Scientist: The target is an acyl carrier protein from Oscillospiraceae: MECGVISMALETIKKLLANYKHIDESLITRETTFESIGIDSLDTVDLVIDLEEAFHIIIERDETIETVGELVDIIDELSCQEG

The starting nanobody, numbered sequentially like the target, is: QVQLVESGGGLVQAGGSLRLSCAASGFISSYSYQGWYRQAPGKEREFVAAILILFGVTYYADSVKGRFTISRDNAKNTVYLQMNSLKPEDTAVYYCAVYQYSRSSREEYYAYWGQGTQVTVSS

Predicted complex (target, then binder):
Amino acid sequence: MECGVISMALETIKKLLANYKHIDESLITRETTFESIGIDSLDTVDLVIDLEEAFHIIIERDETIETVGELVDIIDELSCQEG
Amino acid sequence: QVQLVESGGGLVQAGGSLRLSCAASGFISSYSYQGWYRQAPGKEREFVAAILILFGVTYYADSVKGRFTISRDNAKNTVYLQMNSLKPEDTAVYYCAVYQYSRSSREEYYAYWGQGTQVTVSS
């Protein structure tokens, strides 16, 4: 992380996913795949909207995001561009 | 507008394989899904497989699980359906579809459909 800001993305993603899927957030790690969670398109819309609002970013990517950790890194990158 | 063009259909012997392609033109948001439905004569259109674009999560109908594999080439905006161990009951017109939800309202969505490609599996 180049901005020196402590990332809140992992904890935010964990809380949101645990709420959508009714699972224990302690089971979600950076290595957790979205396939293993079974996220659907409505969960995806909710997640994207909630994260964009929380971090004041726009999430549109050409490459697939396979793990929670990859999403964390993308959010941190996009938030860093905000300064 | 999204335009979808299927290819790869044809006639194949039971036990054989085919690979369907669906090339999309136009914008598809990352949180959409793209996939395949099929319709046999006299039957309702049924779900086959789909992939969530942003996260790469795949879904399969029980009847094809283990035999069909969906994948996506993000650079080409193209989805593929690898169909192995084909059975006569897989005979149908296969339609590509994209479901794209509105960012401003998750109750609003747009469905885009291809023209379909015929798959015929002979016994």
């Amino acid at each position: 992380m180049e901005c020196g800001v402590i990332s809140m993305a992992l904890e935010t993603i964990k809380k949101l996913l645990a709420n959508y899927k009714h699972i224990d957030e302690s089971l979600i790690t950076r290595e957790t795949t979205f396939e293993s969670i079974g996220i659907d398109s409505l969960d995806t819309v909710d997640l994207v909207i909630d994260l964009e609002e929380a971090f004041h970013i726009i999430i549109e990517r050409d490459e697939t995001i396979e793990t929670v950790g990859e999403l964390v890194d993308i959010i941190d990158e996009l938030s860093c561009q905000e300064g | 507008q999204v335009q979808l063009v299927e290819s790869g259909g044809g006639l194949v012997q039971a036990g054989g394989s085919l690979r369907l392609s669906c090339a999309a033109s136009g914008f598809i948001s990352s949180y959409s899904y793209q996939g395949w439905y099929r319709q046999a004569p006299g039957k309702e259109r049924e779900f086959v497989a789909a992939i969530l674009i942003l996260f790469g999560v795949t879904y399969y109908a029980d009847s094809v699980k283990g035999r069909f594999t969906i994948s996506r080439d993000n650079a080409k905006n193209t989805v593929y359906l690898q169909m192995n161990s084909l059975k006569p009951e897989d005979t149908a017109v296969y339609y590509c579809a994209v479901y794209q939800y509105s960012r401003s309202s998750r109750e609003e969505y747009y469905a885009y459909w291809g023209q379909g490609t015929q798959v015929t599996v002979s016994s």

Colleague: All structures and binding outcomes here are computed, not measured.

Scientist: What does S29D/I53L do to the nanobody?

Colleague: It is predicted to bind worse. In the parent sequence, Ser29 in CDR1 only grazes the target's Glu60, and Ile53 in CDR2 grazes its Thr64. The mutant has no reliable pose. Aspartate may repel Glu60, but the two mutations can't be separated.

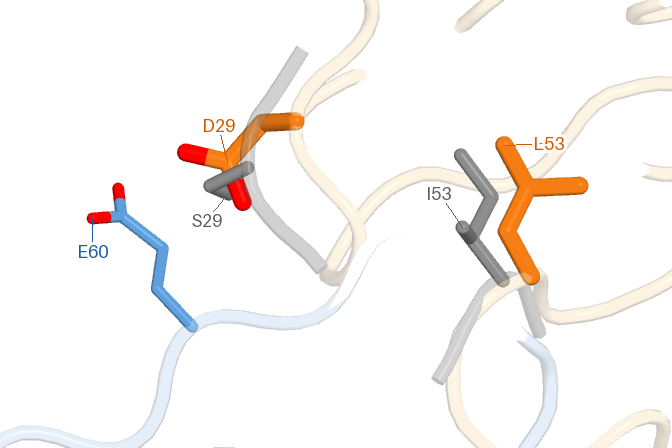
S29D/I53L near the target's Glu60, with old side chains gray, new ones orange and target residues blue. Dashes in these pictures mark polar contacts in a single prediction; the text counts only contacts that most of the models share.

Scientist: And F55I/R106T?

Colleague: The predicted effect is negative, and the placement becomes uncertain. Phe55 in CDR2 normally nestles among the target's Phe34, Ile39, Thr44, Leu47, Ile65 and Leu71, while Arg106 in CDR3 forms a salt bridge with its Asp46. Isoleucine probably fills that hydrophobic pocket less fully, and threonine has no charge to offer.

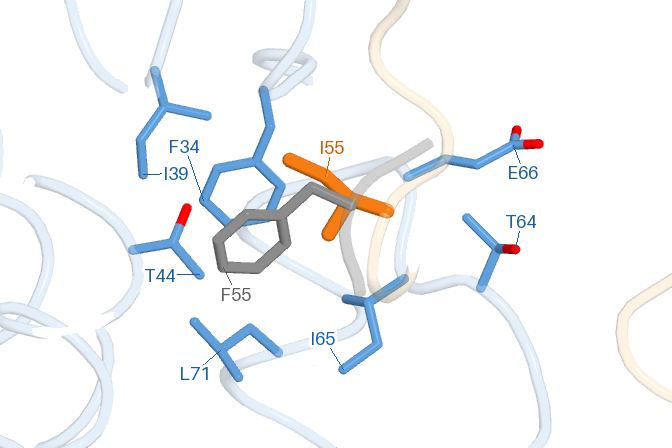
F55I laid onto the parent's pose, among target residues including Phe34, Ile39 and Leu71.

Scientist: What about F55Y/T58K?

Colleague: By the model, it is less likely to bind, and no clear pose emerges. Tyrosine keeps the ring but may bring a hydroxyl into nonpolar surroundings. Thr58 in CDR2 only brushes the target's Glu35, so the lysine's role is unclear.

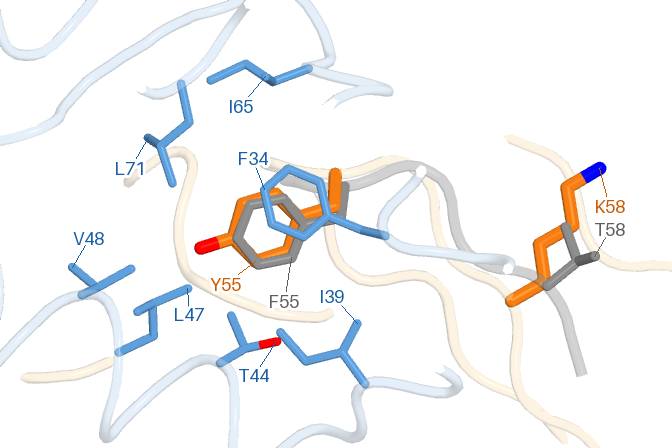
F55Y/T58K with target residues including Phe34, Leu47 and Ile65.

Scientist: And F55Y/Y59L?

Colleague: That is also predicted to bind worse, without a dependable pose. Besides the pocket change, leucine cannot make the hydrogen bond from Tyr59 in CDR2 to the backbone of the target's Ile39. Either mutation could matter.

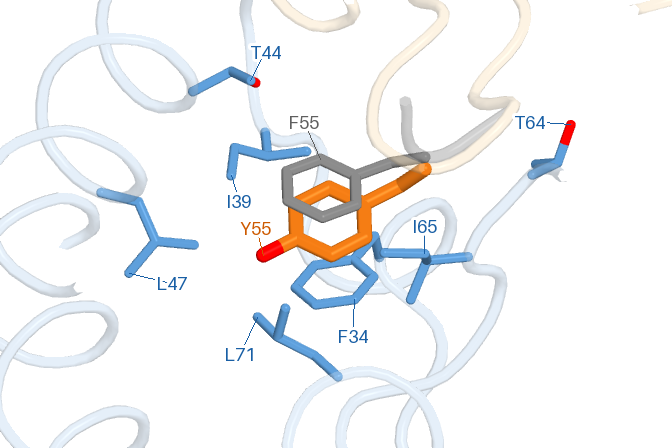
F55Y laid onto the parent's pose, near the target's Phe34, Ile39 and Ile65.

Scientist: How does L52I/G56S fare?

Colleague: Predicted binding is about the same, so the parent sequence stays. In CDR2, Ile52 keeps leucine's contacts with the target's Asp40 and Ser41 but trades Ile39 for Thr44. Ser56 rests against the target's Thr64, which glycine hardly reached. Losses elsewhere, including framework Asn74's hydrogen bond to Thr64, may offset that gain.

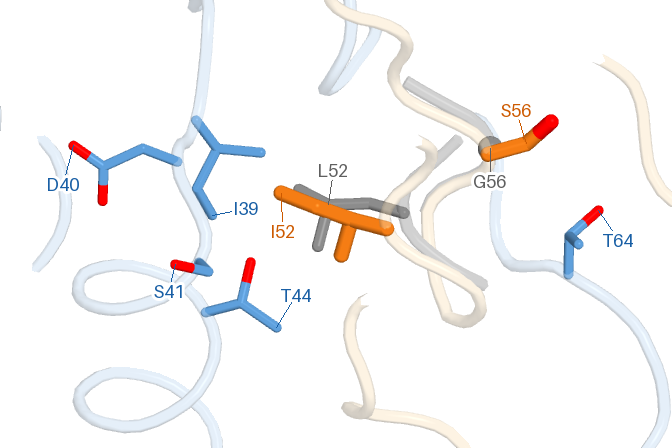
L52I/G56S beside the target's Ile39, Asp40, Ser41, Thr44 and Thr64.

Scientist: What happens with Y99K/E107R in CDR3?

Colleague: It is predicted to bind better and becomes the parent sequence. Glu107 had no stable contact, whereas Arg107 forms a salt bridge with the target's Asp46. Position 99 makes no lasting contact either way. Both mutations add positive charge, which plausibly suits this acidic target.

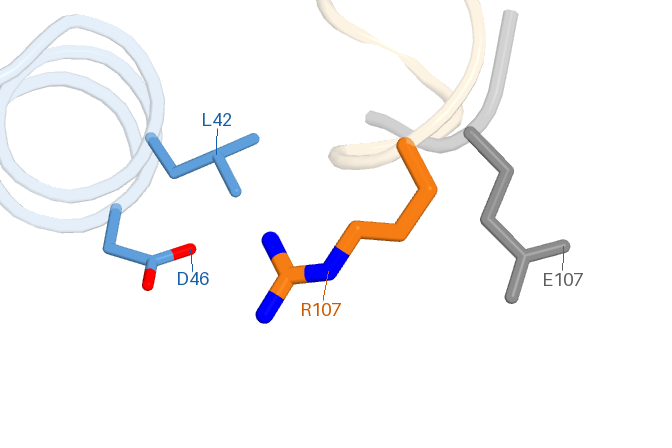
E107R near the target's Leu42 and Asp46.

Scientist: And Y101G/R107E?

Colleague: The predicted effect is negative, leaving no trustworthy pose. Tyr101 in CDR3 hydrogen-bonds to the target's Ser41 and lies against Leu42 and Val45. Glycine removes that side chain, while glutamate at 107 gives up the bridge to Asp46. Earlier designs hold a pose with Glu107, which suggests the lost ring matters.

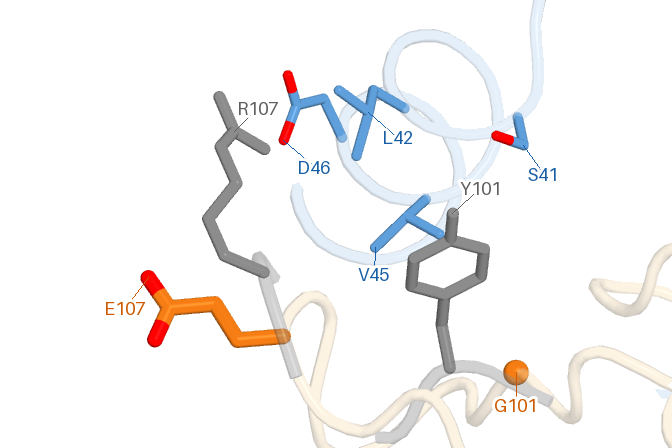
Y101G/R107E laid onto the parent's pose, beside the target's Ser41, Leu42, Val45 and Asp46.

Scientist: What comes of S30L/R103Y?

Colleague: The model makes it less likely to bind and cannot place it reliably. Ser30 in CDR1 hydrogen-bonds to the target's Glu60, and Arg103 in CDR3 forms salt bridges with both Glu52 and Glu60. Losing the hydroxyl and the charge probably leaves this acidic patch poorly matched.

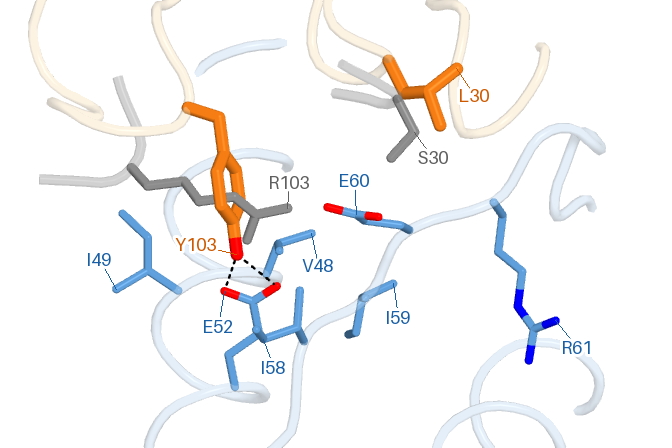
S30L/R103Y with target residues including Glu52, Ile59 and Glu60.

Scientist: How about S104Y/A111L?

Colleague: The predicted effect is positive, and both mutations carry forward. Neither CDR3 position holds a contact with the target before or after, so direct contacts don't explain it. Elsewhere, the binder's Phe55 picks up the target's Leu71, and Arg106 gains a bridge to Glu53 while leaving Val45.

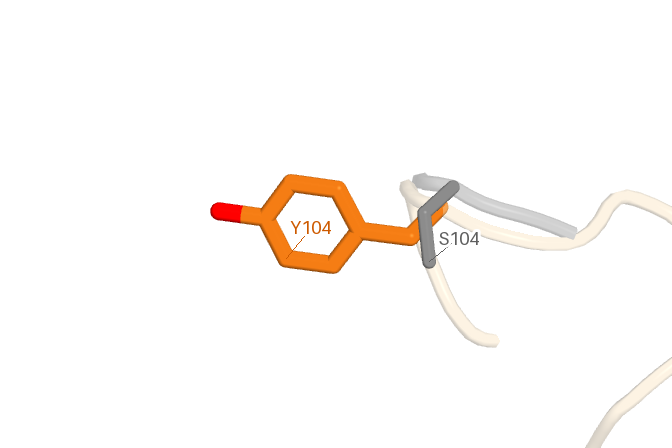
S104Y, with no target residue close enough to draw.

Scientist: And L54T/R107N?

Colleague: It is predicted to bind much worse, with no settled pose. Leu54 in CDR2 leans on the target's Ile65, and their backbones share a hydrogen bond. Threonine offers less hydrophobic surface, and neutral asparagine cannot replace Arg107's salt bridge to Asp46. Both losses may contribute.

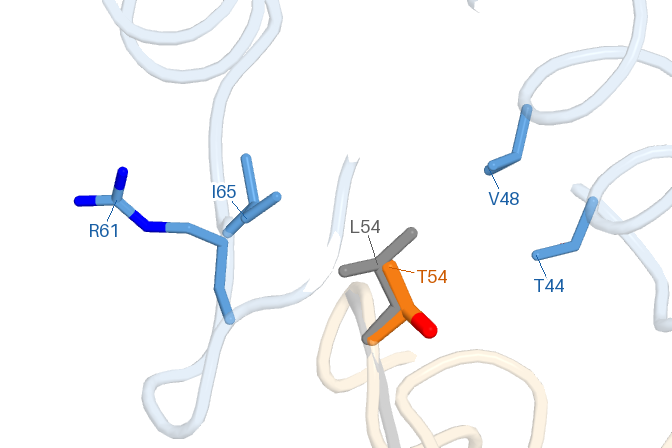
L54T near the target's Thr44, Val48, Arg61 and Ile65.

Scientist: What does I53V/V57I do in CDR2?

Colleague: By the model, it is less likely to bind. Position 53 still only skims the target's Thr64, and Ile57 meets Phe34 and Glu35 as valine did. The binder's Asn74 loses its hydrogen bond to Thr64, but that also happens with L52I/G56S, so the contacts explain little.

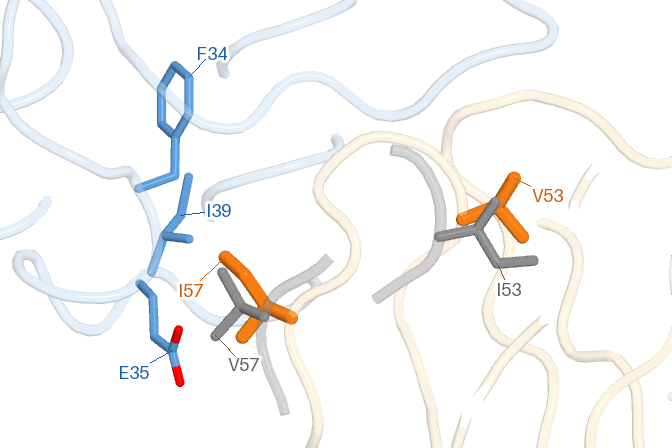
I53V/V57I with the target's Phe34, Glu35 and Ile39.

Scientist: And Y31I/Y33E in CDR1?

Colleague: This design is predicted to bind much better and becomes the parent sequence. Ile31 sits against the target's Val48, as tyrosine did. Tyr33 touched the target's Ser41 and bonded to its backbone, and Glu33 now accepts a hydrogen bond from that serine. The binder's Leu52 gains contact with Ser41, and Arg103 with Glu52 and the Ile59 backbone, although Arg106 loses Glu53. Shedding two bulky rings may allow closer seating, but neither mutation can take sole credit.

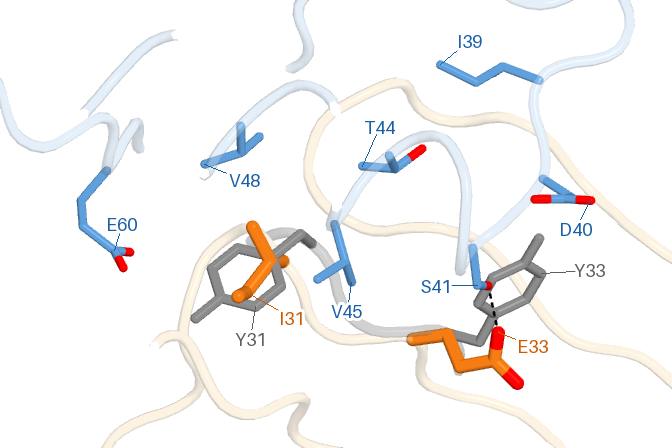
Y31I/Y33E among target residues including Ser41, Val45 and Val48.

Scientist: What about L52I/F55Y?

Colleague: The predicted effect is strongly negative. Ile52 trades the target's Ser41 for Asp40. Tyr55 stays in the pocket but loses Leu47 and Leu71, and the binder's Val57 slips off Phe34. Since L52I appears in a neutral design earlier, the tyrosine's hydroxyl is the likelier cause.

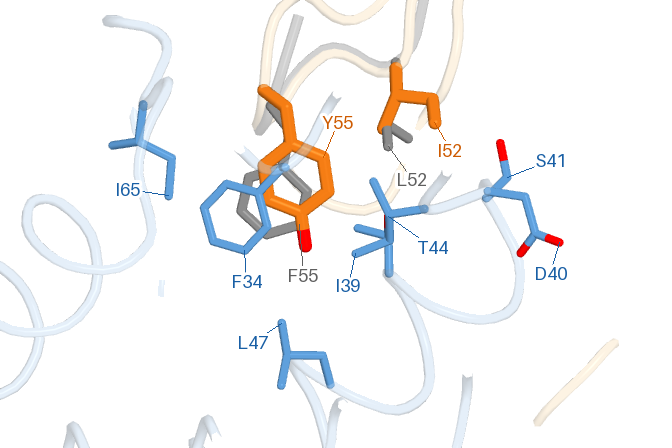
L52I/F55Y with target residues including Phe34, Ser41, Thr44 and Leu47.

Scientist: And L52R/G56P?

Colleague: It is far less likely to bind, by the model, and its pose is undetermined. Leu52 fits against the target's Ser41 and Thr44, where a long, charged arginine may find no room. Proline at 56, beside the target's Thr64, could distort the loop carrying Phe55.

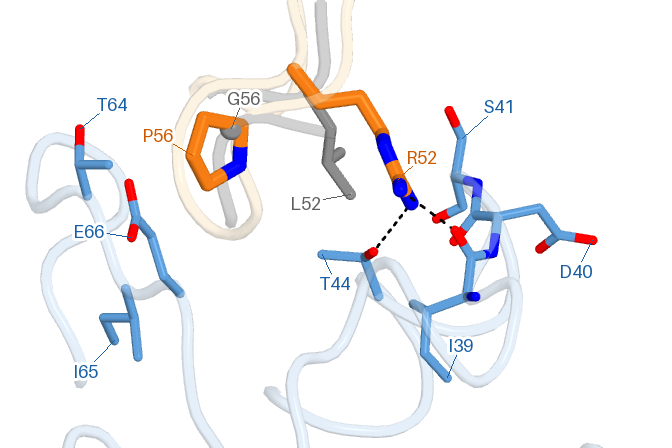
L52R/G56P near target residues including Ser41, Thr44 and Thr64.

Scientist: How does Y101H/R103F turn out?

Colleague: It is predicted to bind much worse. His101 keeps the target's Val45 but not Ser41. Phe103 has no persistent contact, forfeiting arginine's bridges to Glu52 and Glu60 and its bond to the Ile59 backbone. The binder's Ser30 also releases Glu60, suggesting that this patch depends on the arginine.

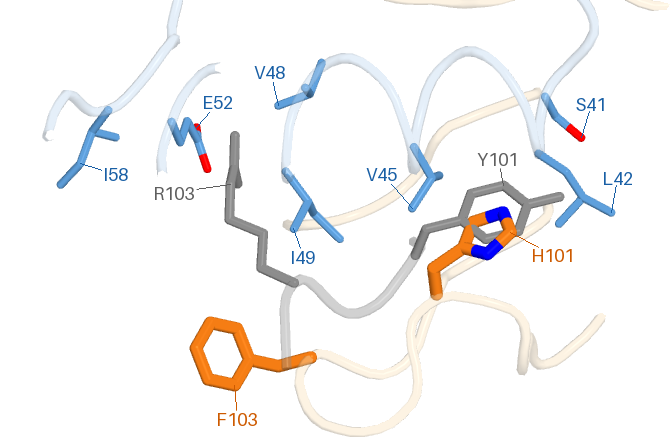
Y101H/R103F with target residues including Ser41, Val45 and Glu52.

Scientist: And S30D/F55M?

Colleague: The predicted effect is strongly negative, and no credible pose remains. Ser30 bonds to the target's Glu60 and the backbone of Arg61, whereas aspartate would put like charges together. Flexible methionine may also fill the pocket less snugly than Phe55's flat ring.

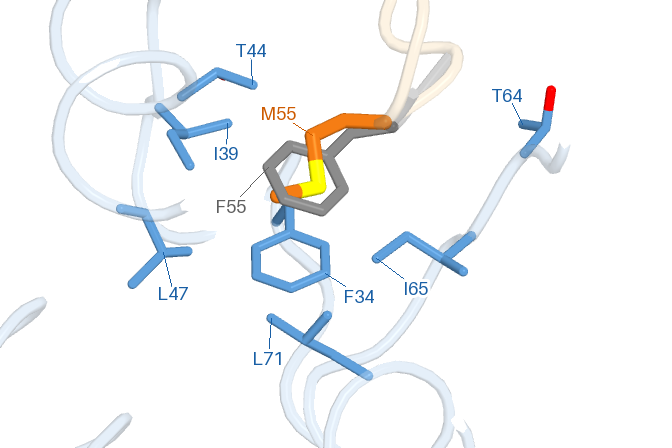
F55M among target residues including Phe34, Leu47, Ile65 and Leu71.

Scientist: What about S30R/G56F?

Colleague: By the model, it is much less likely to bind. Phe56 reaches the target's Thr64 and Glu66 and makes a backbone hydrogen bond with Ile65. But Arg30 keeps none of serine's contacts, despite a charge that should suit Glu60. The binder's Ile31 also loses Val48, and Glu33 and Tyr101 lose Ser41. The added bulk may shift the whole nanobody.

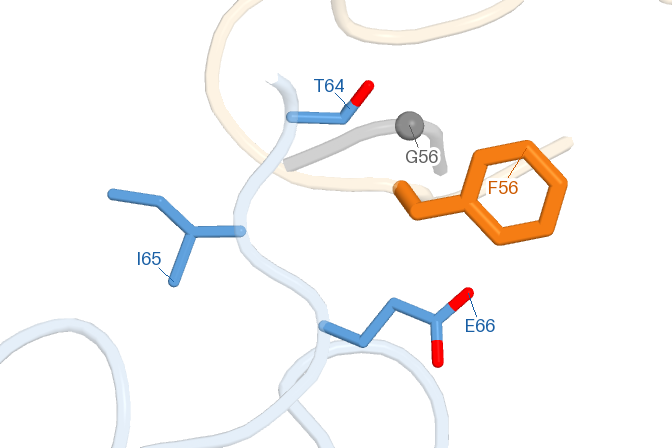
G56F beside the target's Thr64, Ile65 and Glu66.

Scientist: Which design is best overall?

Colleague: The one carrying Y31I/Y33E/Y99K/S104Y/E107R/A111L, which has a confidently modelled interface and is predicted to bind much better than the start: QVQLVESGGGLVQAGGSLRLSCAASGFISSISEQGWYRQAPGKEREFVAAILILFGVTYYADSVKGRFTISRDNAKNTVYLQMNSLKPEDTAVYYCAVKQYSRYSRREYYLYWGQGTQVTVSS

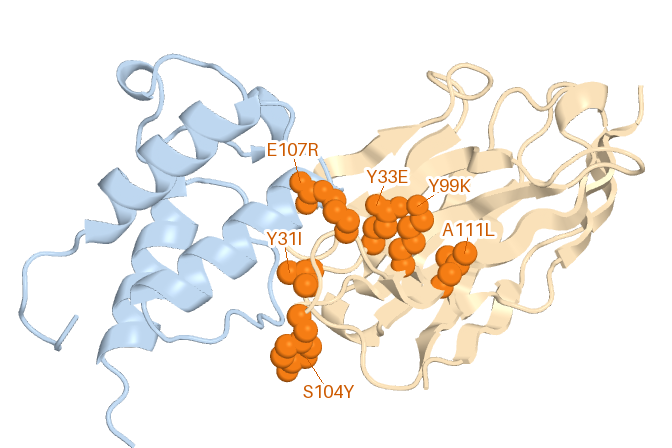
The final complex, with the target pale blue, the binder pale orange and mutated side chains as orange spheres.

Scientist: So what does this target want from a binder?

Colleague: The predictions favor a hydrophobic CDR2 anchor, with Phe55 in the pocket around the target's Phe34, Leu47 and Leu71, and Leu54 against its Ile65. They favor arginines facing the target's acids: Arg103 at Glu52 and Glu60, Arg106 at Asp46 and Asp50, and Arg107 at Asp46. A small, polar Ser30 suits the target's Glu60. The binder's Ile31 covers the target's Val48, while Glu33, Tyr101 and a branched hydrophobic residue at 52 gather around its Ser41.

Because the mutations come in pairs, individual effects remain inferences. Still, the predictions argue against replacing Phe55, even with tyrosine, removing those arginines, shrinking Tyr101, or putting bulk or charge at position 30.